The starting design is a 94-residue minibinder that lays its first strand alongside a strand of the target, a DUF2442 domain-containing protein from Hyphomicrobiales.

Target: MTEGLRIASADVVRHGVLQVRWADGTSGLVDLKGIIARGGVFAFLSRETAFAKVSVSADGRGVQWTDPDGDIISIASDALAARLNVVTDLAA

Starting design: REKILLAFNPYGPSLAELRERLREEILEAIGEAISERVVEYLEEEGIDVEGDVDGDYAWFLLDVPESEAEEVEDRTKEFAEELAAEAEEYLAQN

Predicted structure:
Amino acid sequence: MTEGLRIASADVVRHGVLQVRWADGTSGLVDLKGIIARGGVFAFLSRETAFAKVSVSADGRGVQWTDPDGDIISIASDALAARLNVVTDLAA
Amino acid sequence: REKILLAFNPYGPSLAELRERLREEILEAIGEAISERVVEYLEEEGIDVEGDVDGDYAWFLLDVPESEAEEVEDRTKEFAEELAAEAEEYLAQN
């Protein structure tokens, strides 16, 4: 937990995009459209209503959804940070 | 059950100095080797995992019981860090 950044909040900006704020004050837009487009376990998030139900895990280790089968589908804090760096580079 | 997407940067602090001098093909090979060894490690432990390399990161999709998720996530990152340190040591000797 202390090795990874704890997530303080995650808000849907638009379908496939979250604004994530970490406990250390770092924040930015995380573009998940590519992960969703690759399909597999994330394919159900191609529905905007499913994507909108994102939550932050209780200990801030990641964001999560519940898929149609009842499984928790999560993206860890470090994986979100990796997408932030990509989006930040493009925005710059 | 929980399915967790992780990312690991094999070119973190241990490889940062060498990264500027390495060809892209060598960096990709290192990332692929680390990804493959992490997957093999987890599969030997009976953990369902898929691995990939995209950009500067090795990506892992874990499928574990919810009660084990934090421990397996931590073990995965620790092993990947050990492999990156071994790669740095090997490259520094040539």

All structures and binding effects described here come from prediction, and none has been measured.

The binder's R1, K3 and L5 form backbone hydrogen bonds with the target's I72, S74 and A76. The side chains of K3, L5 and A7, joined by Y57, W59 and L61 on the third strand, cover a largely hydrophobic target surface that includes I35, V41, F42, I73, I75, A79 and A82. Salt bridges surround this patch. The binder's K3, D52, D54 and K77 pair with the target's D71, R38, R83 and D78 respectively, while E70, E73 and D74 on its third helix gather around the target's R61. This design is the first baseline, and each round applies swaps to the best binder so far.

Round 1 tries E2R/D54E, which is predicted to bind worse. On the binder's first strand, R2 still rests against the target's I72 but hydrogen-bonds to Q64 instead of S74. On the second strand, the longer E54 reaches the target's R38 as well as R83. Elsewhere, the binder's Y57 loses a hydrogen bond to the target's N85, and its E66 leaves the target's I72. An added salt bridge evidently does not guarantee a gain.

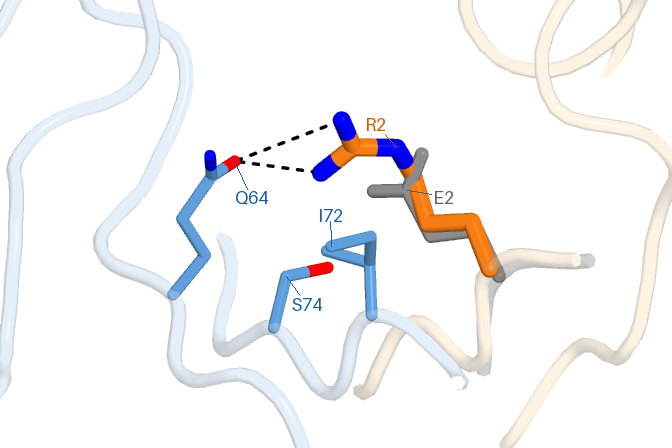
The E2R swap beside the target's Q64, I72 and S74, with the old side chain in gray, the new one in orange and target residues in blue. Each close-up shows one of several predicted models, with close polar atoms joined by dashes; only those that persist from model to model count as bonds in the text.

In round 2, E2R/D48E is also predicted to bind worse. R2 makes the same exchange of hydrogen bonds, and the Y57 and E66 contacts go again. Binder loop position 48 has no lasting contact with either acid. The binder's K77 now sits near the target's R61, and repulsion between these positive charges may contribute.

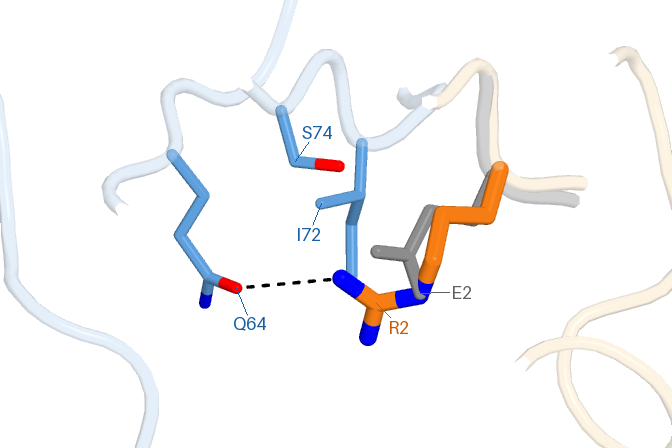
E2R with the target's Q64, I72 and S74.

Round 3 brings E66Q/E73D to the binder's third helix, and predicted binding is far worse. E66 lies against the target's I72 in the baseline, and E73 pairs with the target's R61. The variant has no reliable placement, so its contacts cannot be read. The shorter aspartate may struggle to reach the arginine, though the accompanying swap also removes a charge.

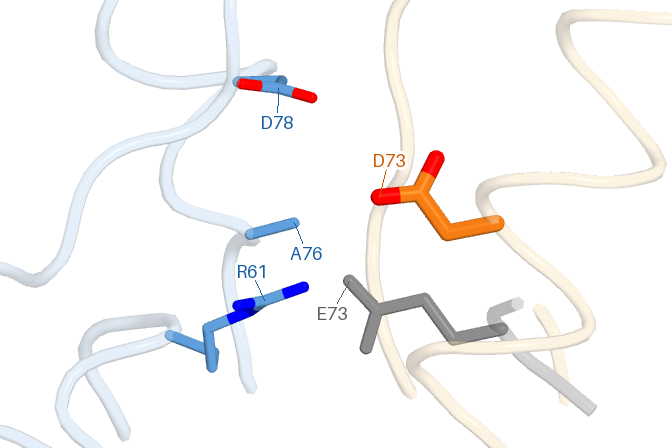
E73D with the target's R61, A76 and D78.

R1K/Y57R/K77R, in round 4, is predicted to bind much worse. The swaps at 1 and 77 keep their positive charge, but Y57R replaces a ring resting on the target's A82 with a cation near the target's R83. That is a plausible mismatch, although three swaps and an uncertain binding position leave the cause open.

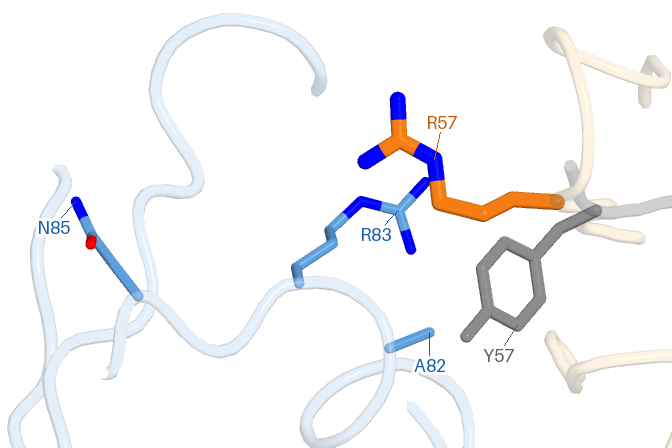
Y57R with the target's A82, R83 and N85.

Round 5 tests E73R/D74E, and the model has it binding far worse. Both original acids form salt bridges with the target's R61. Arginine at 73 would turn one attraction into repulsion, and glutamate at 74 would alter the reach of the other. No dependable complex emerges to confirm either effect.

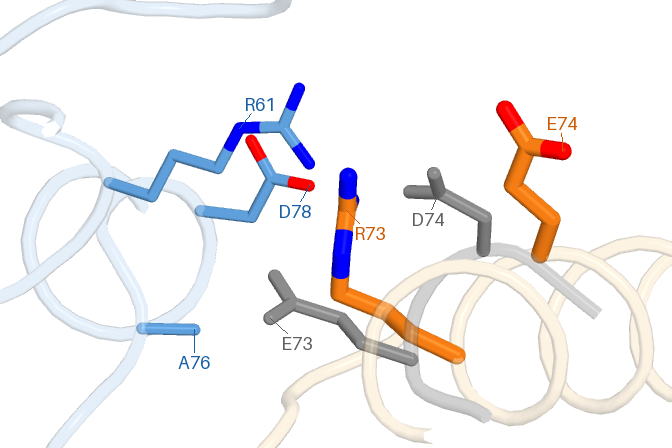
E73R and D74E with the target's R61, A76 and D78.

For round 6, R1I/L61R/E66G is predicted to bind far worse, with no settled position on the target. R1 contributes through its backbone, which isoleucine could in principle also do. L61R, however, puts a charge where leucine meets the target's V41, and E66G removes a side chain touching the target's I72 while probably weakening the binder's helix.

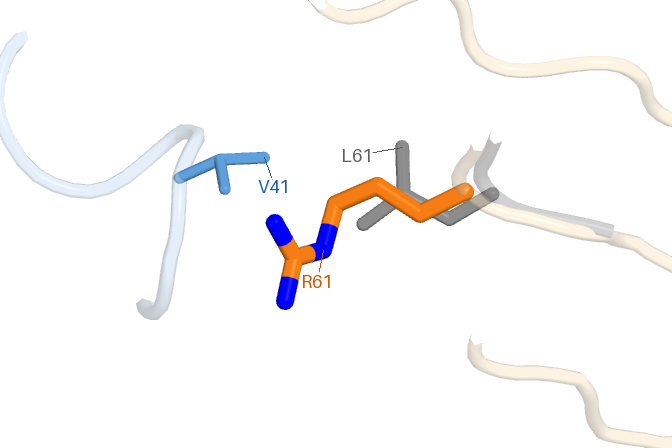
L61R near the target's V41, with the variant laid onto the baseline's pose.

Round 7 pairs I4T/D52E, and predicted binding is again much worse. The binder's I4 only grazes the target's S74 and A76, while its D52 pairs with the target's R38. Glutamate keeps the charge that bridge needs. Threonine might disturb the binder's own packing beneath its first strand, but without a trustworthy complex this is conjecture.

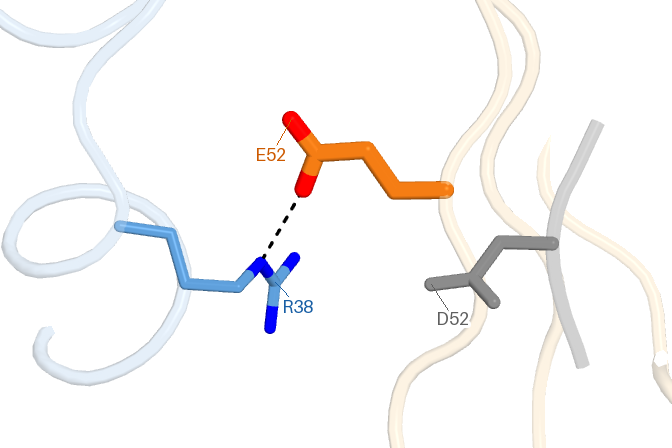
D52E with the target's R38.

In round 8, E2N/W59K is predicted to bind far worse and cannot be placed with confidence. In the baseline, E2 touches the target's I72 and S74, and the broad ring of W59 spreads over the target's A79, A82 and R83. Lysine would cover less of this helix and bring positive charge close to R83, a likely cost that cannot be separated from that of E2N.

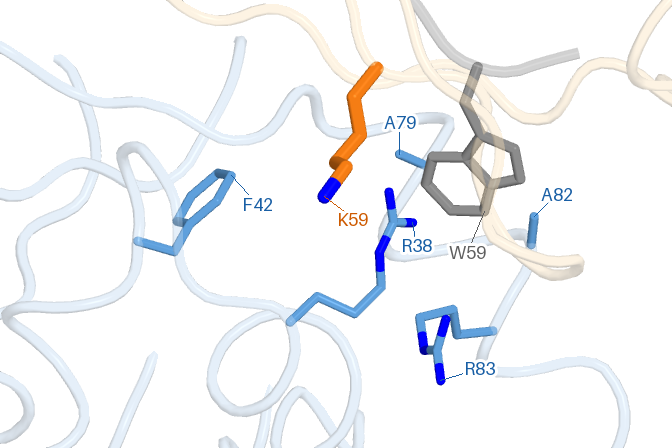
W59K with the target's R38, F42, A79, A82 and R83.

Round 9 combines E2R/D52E/D54E, which is predicted to bind far better and becomes the baseline. R2 hydrogen-bonds to the target's Q64, E52 keeps the bridge to the target's R38, and E54 pairs with both R38 and R83. The Y57 hydrogen bond and E66 contact disappear here too, so their loss alone cannot explain the first two rounds. The binder's L5 also leaves the target's I35.

The only sequence difference from round 1 is D52E, so that swap makes the difference in this background. Its extra length may let the two acids share the target's R38 more comfortably, although position 52 gains no new partner. Round 7 shows that it does not help in every combination.

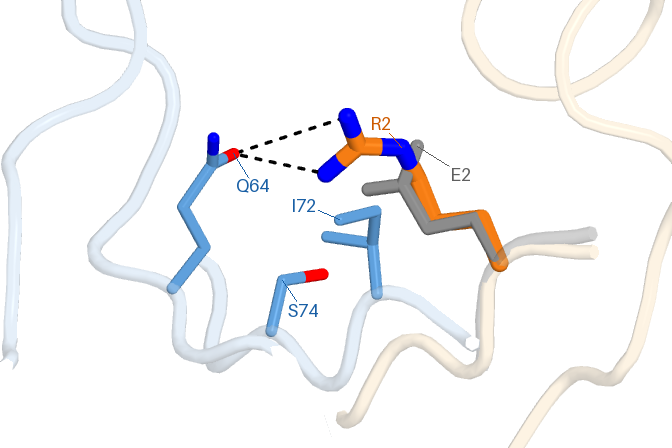
E2R with the target's Q64, I72 and S74.

Against the new baseline, round 10's R1E/L5M is predicted to bind much worse. Both residues take part in the backbone pairing, and L5 also fits against the target's F42 and I75. Flexible methionine may fill that space less well, while R1E reverses a charge near the target's acidic D71. The variant's placement is too uncertain to distinguish these possibilities.

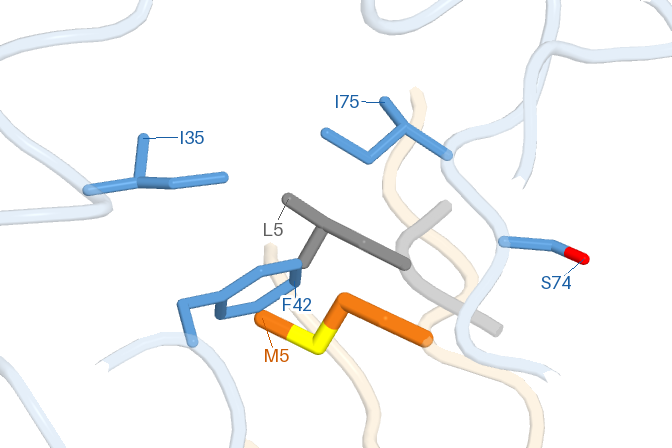
L5M with the target's I35, F42, S74 and I75.

Round 11 tries A33F/E88A, and the prediction is worse binding. These positions, on the binder's second and third helices, have no persistent target contact before or after. The binder's K77 again approaches the target's like-charged R61, hinting at an indirect shift, but the contacts otherwise say little.

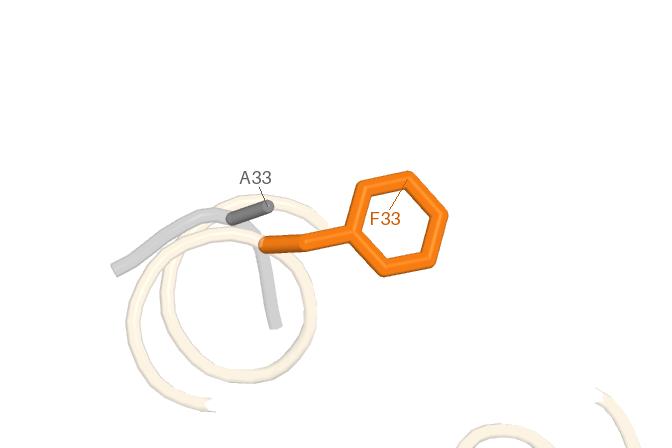
A33F, with no target residue close enough to draw.

With G12R/K77Y in round 12, the binder is predicted to bind far worse. Loop position 12 makes no steady contact as either residue. Y77 lies against the target's E3 and D78 but cannot form the salt bridge that lysine makes with D78. This acidic spot probably suits a cation better than a ring, though K77Y is not tested alone.

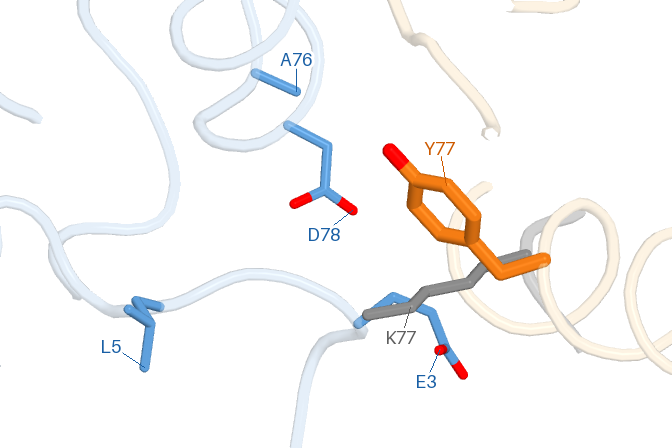
K77Y with the target's E3, L5, A76 and D78.

Round 13 introduces L6Y/E73I, for much worse predicted binding. L6 only brushes the target's A76 and A79, whereas Y6 presses against the target's D78. I73 gives up the bridge to the target's R61 and finds no replacement. The binder's R2 gains a hydrogen bond to the target's S74, and its L5 regains the target's I35, but these additions apparently cannot offset the lost charge pair or possible crowding at D78.

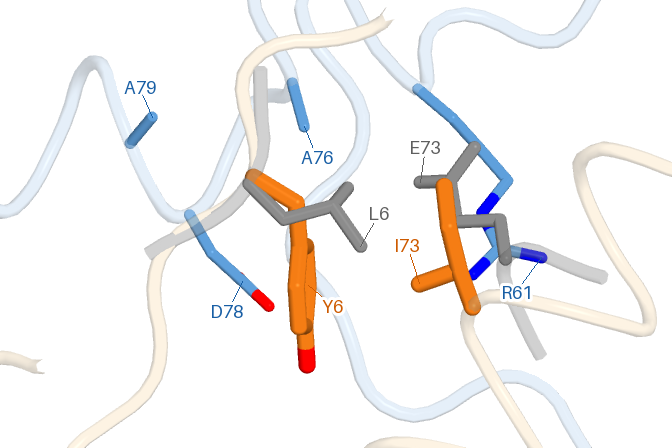
L6Y and E73I with the target's R61, A76, D78 and A79.

In round 14, R1K/L61H is predicted to bind far worse, and no credible complex forms. Lysine preserves the charge at position 1, where the contact runs through the backbone. Histidine is a larger chemical departure, setting a polar ring where leucine touches the target's V41. It seems the likelier cause, although R1K has now appeared in two poor variants.

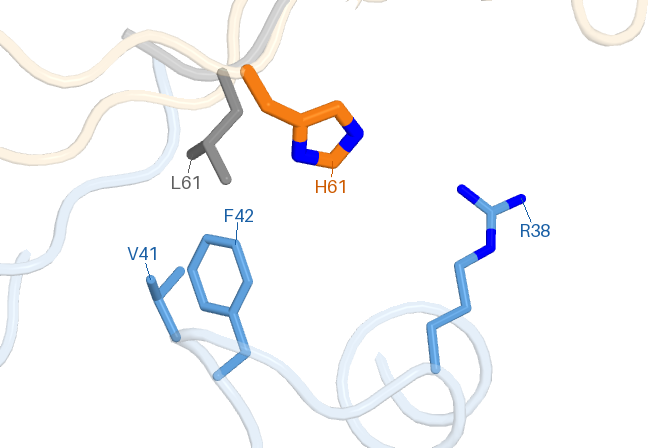
L61H with the target's R38, V41 and F42.

Round 15 tests W59V/E73V, also predicted to bind far worse. Valine is too small to match tryptophan's coverage of the target's A79, A82 and R83, and at 73 it cannot pair with the target's R61. Either loss could account for the result, but the model finds no firm placement to inspect.

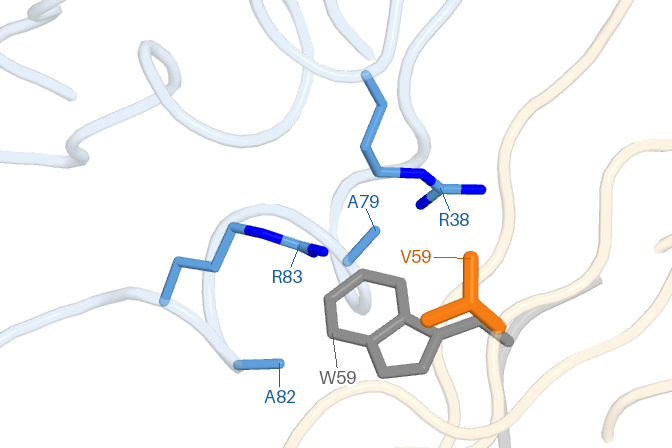
W59V with the target's R38, A79, A82 and R83.

S14N/E25A/L61I, in round 16, is predicted to bind worse. Binder positions 14, in a loop, and 25, in the second helix, stay clear of the interface. I61 keeps the contact with the target's V41, suggesting that a hydrophobic replacement is easier to accommodate than arginine or histidine. The decline could reflect its different branching or the distant swaps; the contacts do not say.

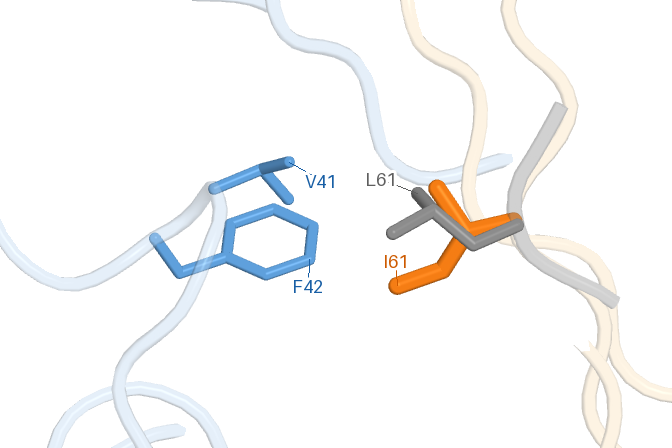
L61I with the target's V41 and F42.

Round 17 tries G12R/R23D, which is predicted to bind better and becomes the baseline. Neither binder loop position has a steady target contact before or after, and the binder's E54 loses its bridge to the target's R83, so the contacts do not explain the gain. A change in loop shape or overall charge is possible. G12R's presence here makes K77Y the stronger suspect in round 12, but neither swap in this pair can take sole credit.

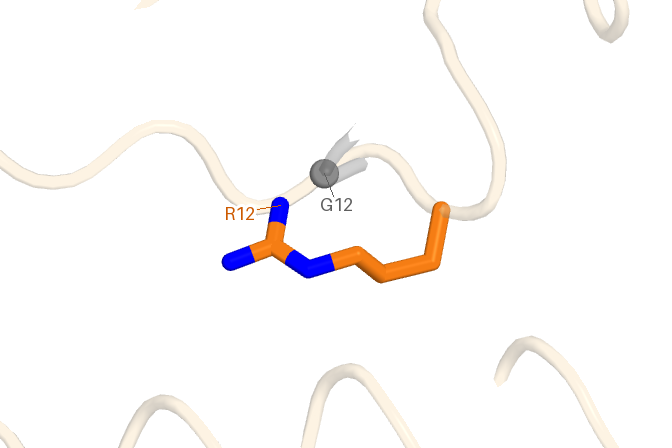
G12R, with the old binder laid onto the new pose and no target residue close enough to draw.

The best design overall carries E2R/G12R/R23D/D52E/D54E. It has a confidently modelled interface and is predicted to bind far better than the start.

Final design: RRKILLAFNPYRPSLAELRERLDEEILEAIGEAISERVVEYLEEEGIDVEGEVEGDYAWFLLDVPESEAEEVEDRTKEFAEELAAEAEEYLAQN

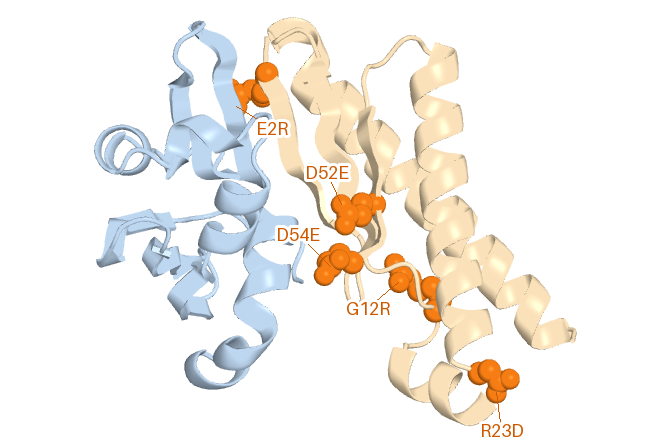
The whole final complex, with the target in pale blue, the binder in pale orange and side chains that differ from the start as orange spheres.

For this target, the predictions favor a binder strand that pairs through positions 1, 3 and 5 with the backbone of the target's I72, S74 and A76. They favor hydrophobic cover beside it: the binder's L5 on the target's F42 and I75, A7 on A79, L61 on V41, and the aromatic Y57 and W59 along the helix bearing A82. Around that core, the preferred binder offers lysines at 3 and 77 to the target's D71 and D78, acids at 70, 73 and 74 to the target's R61, and glutamate at 52 to the target's R38. That glutamate is favored in company with the binder's E54 and R2, the latter reaching the target's Q64.

The predictions discourage charged or polar replacements in the hydrophobic patch, shrinking the binder's W59, and disturbing its E73 or K77. Because the swaps come in groups, these warnings are inferences about individual positions. Extra contacts alone do not ensure better predicted binding, and swaps away from the interface can move it in either direction.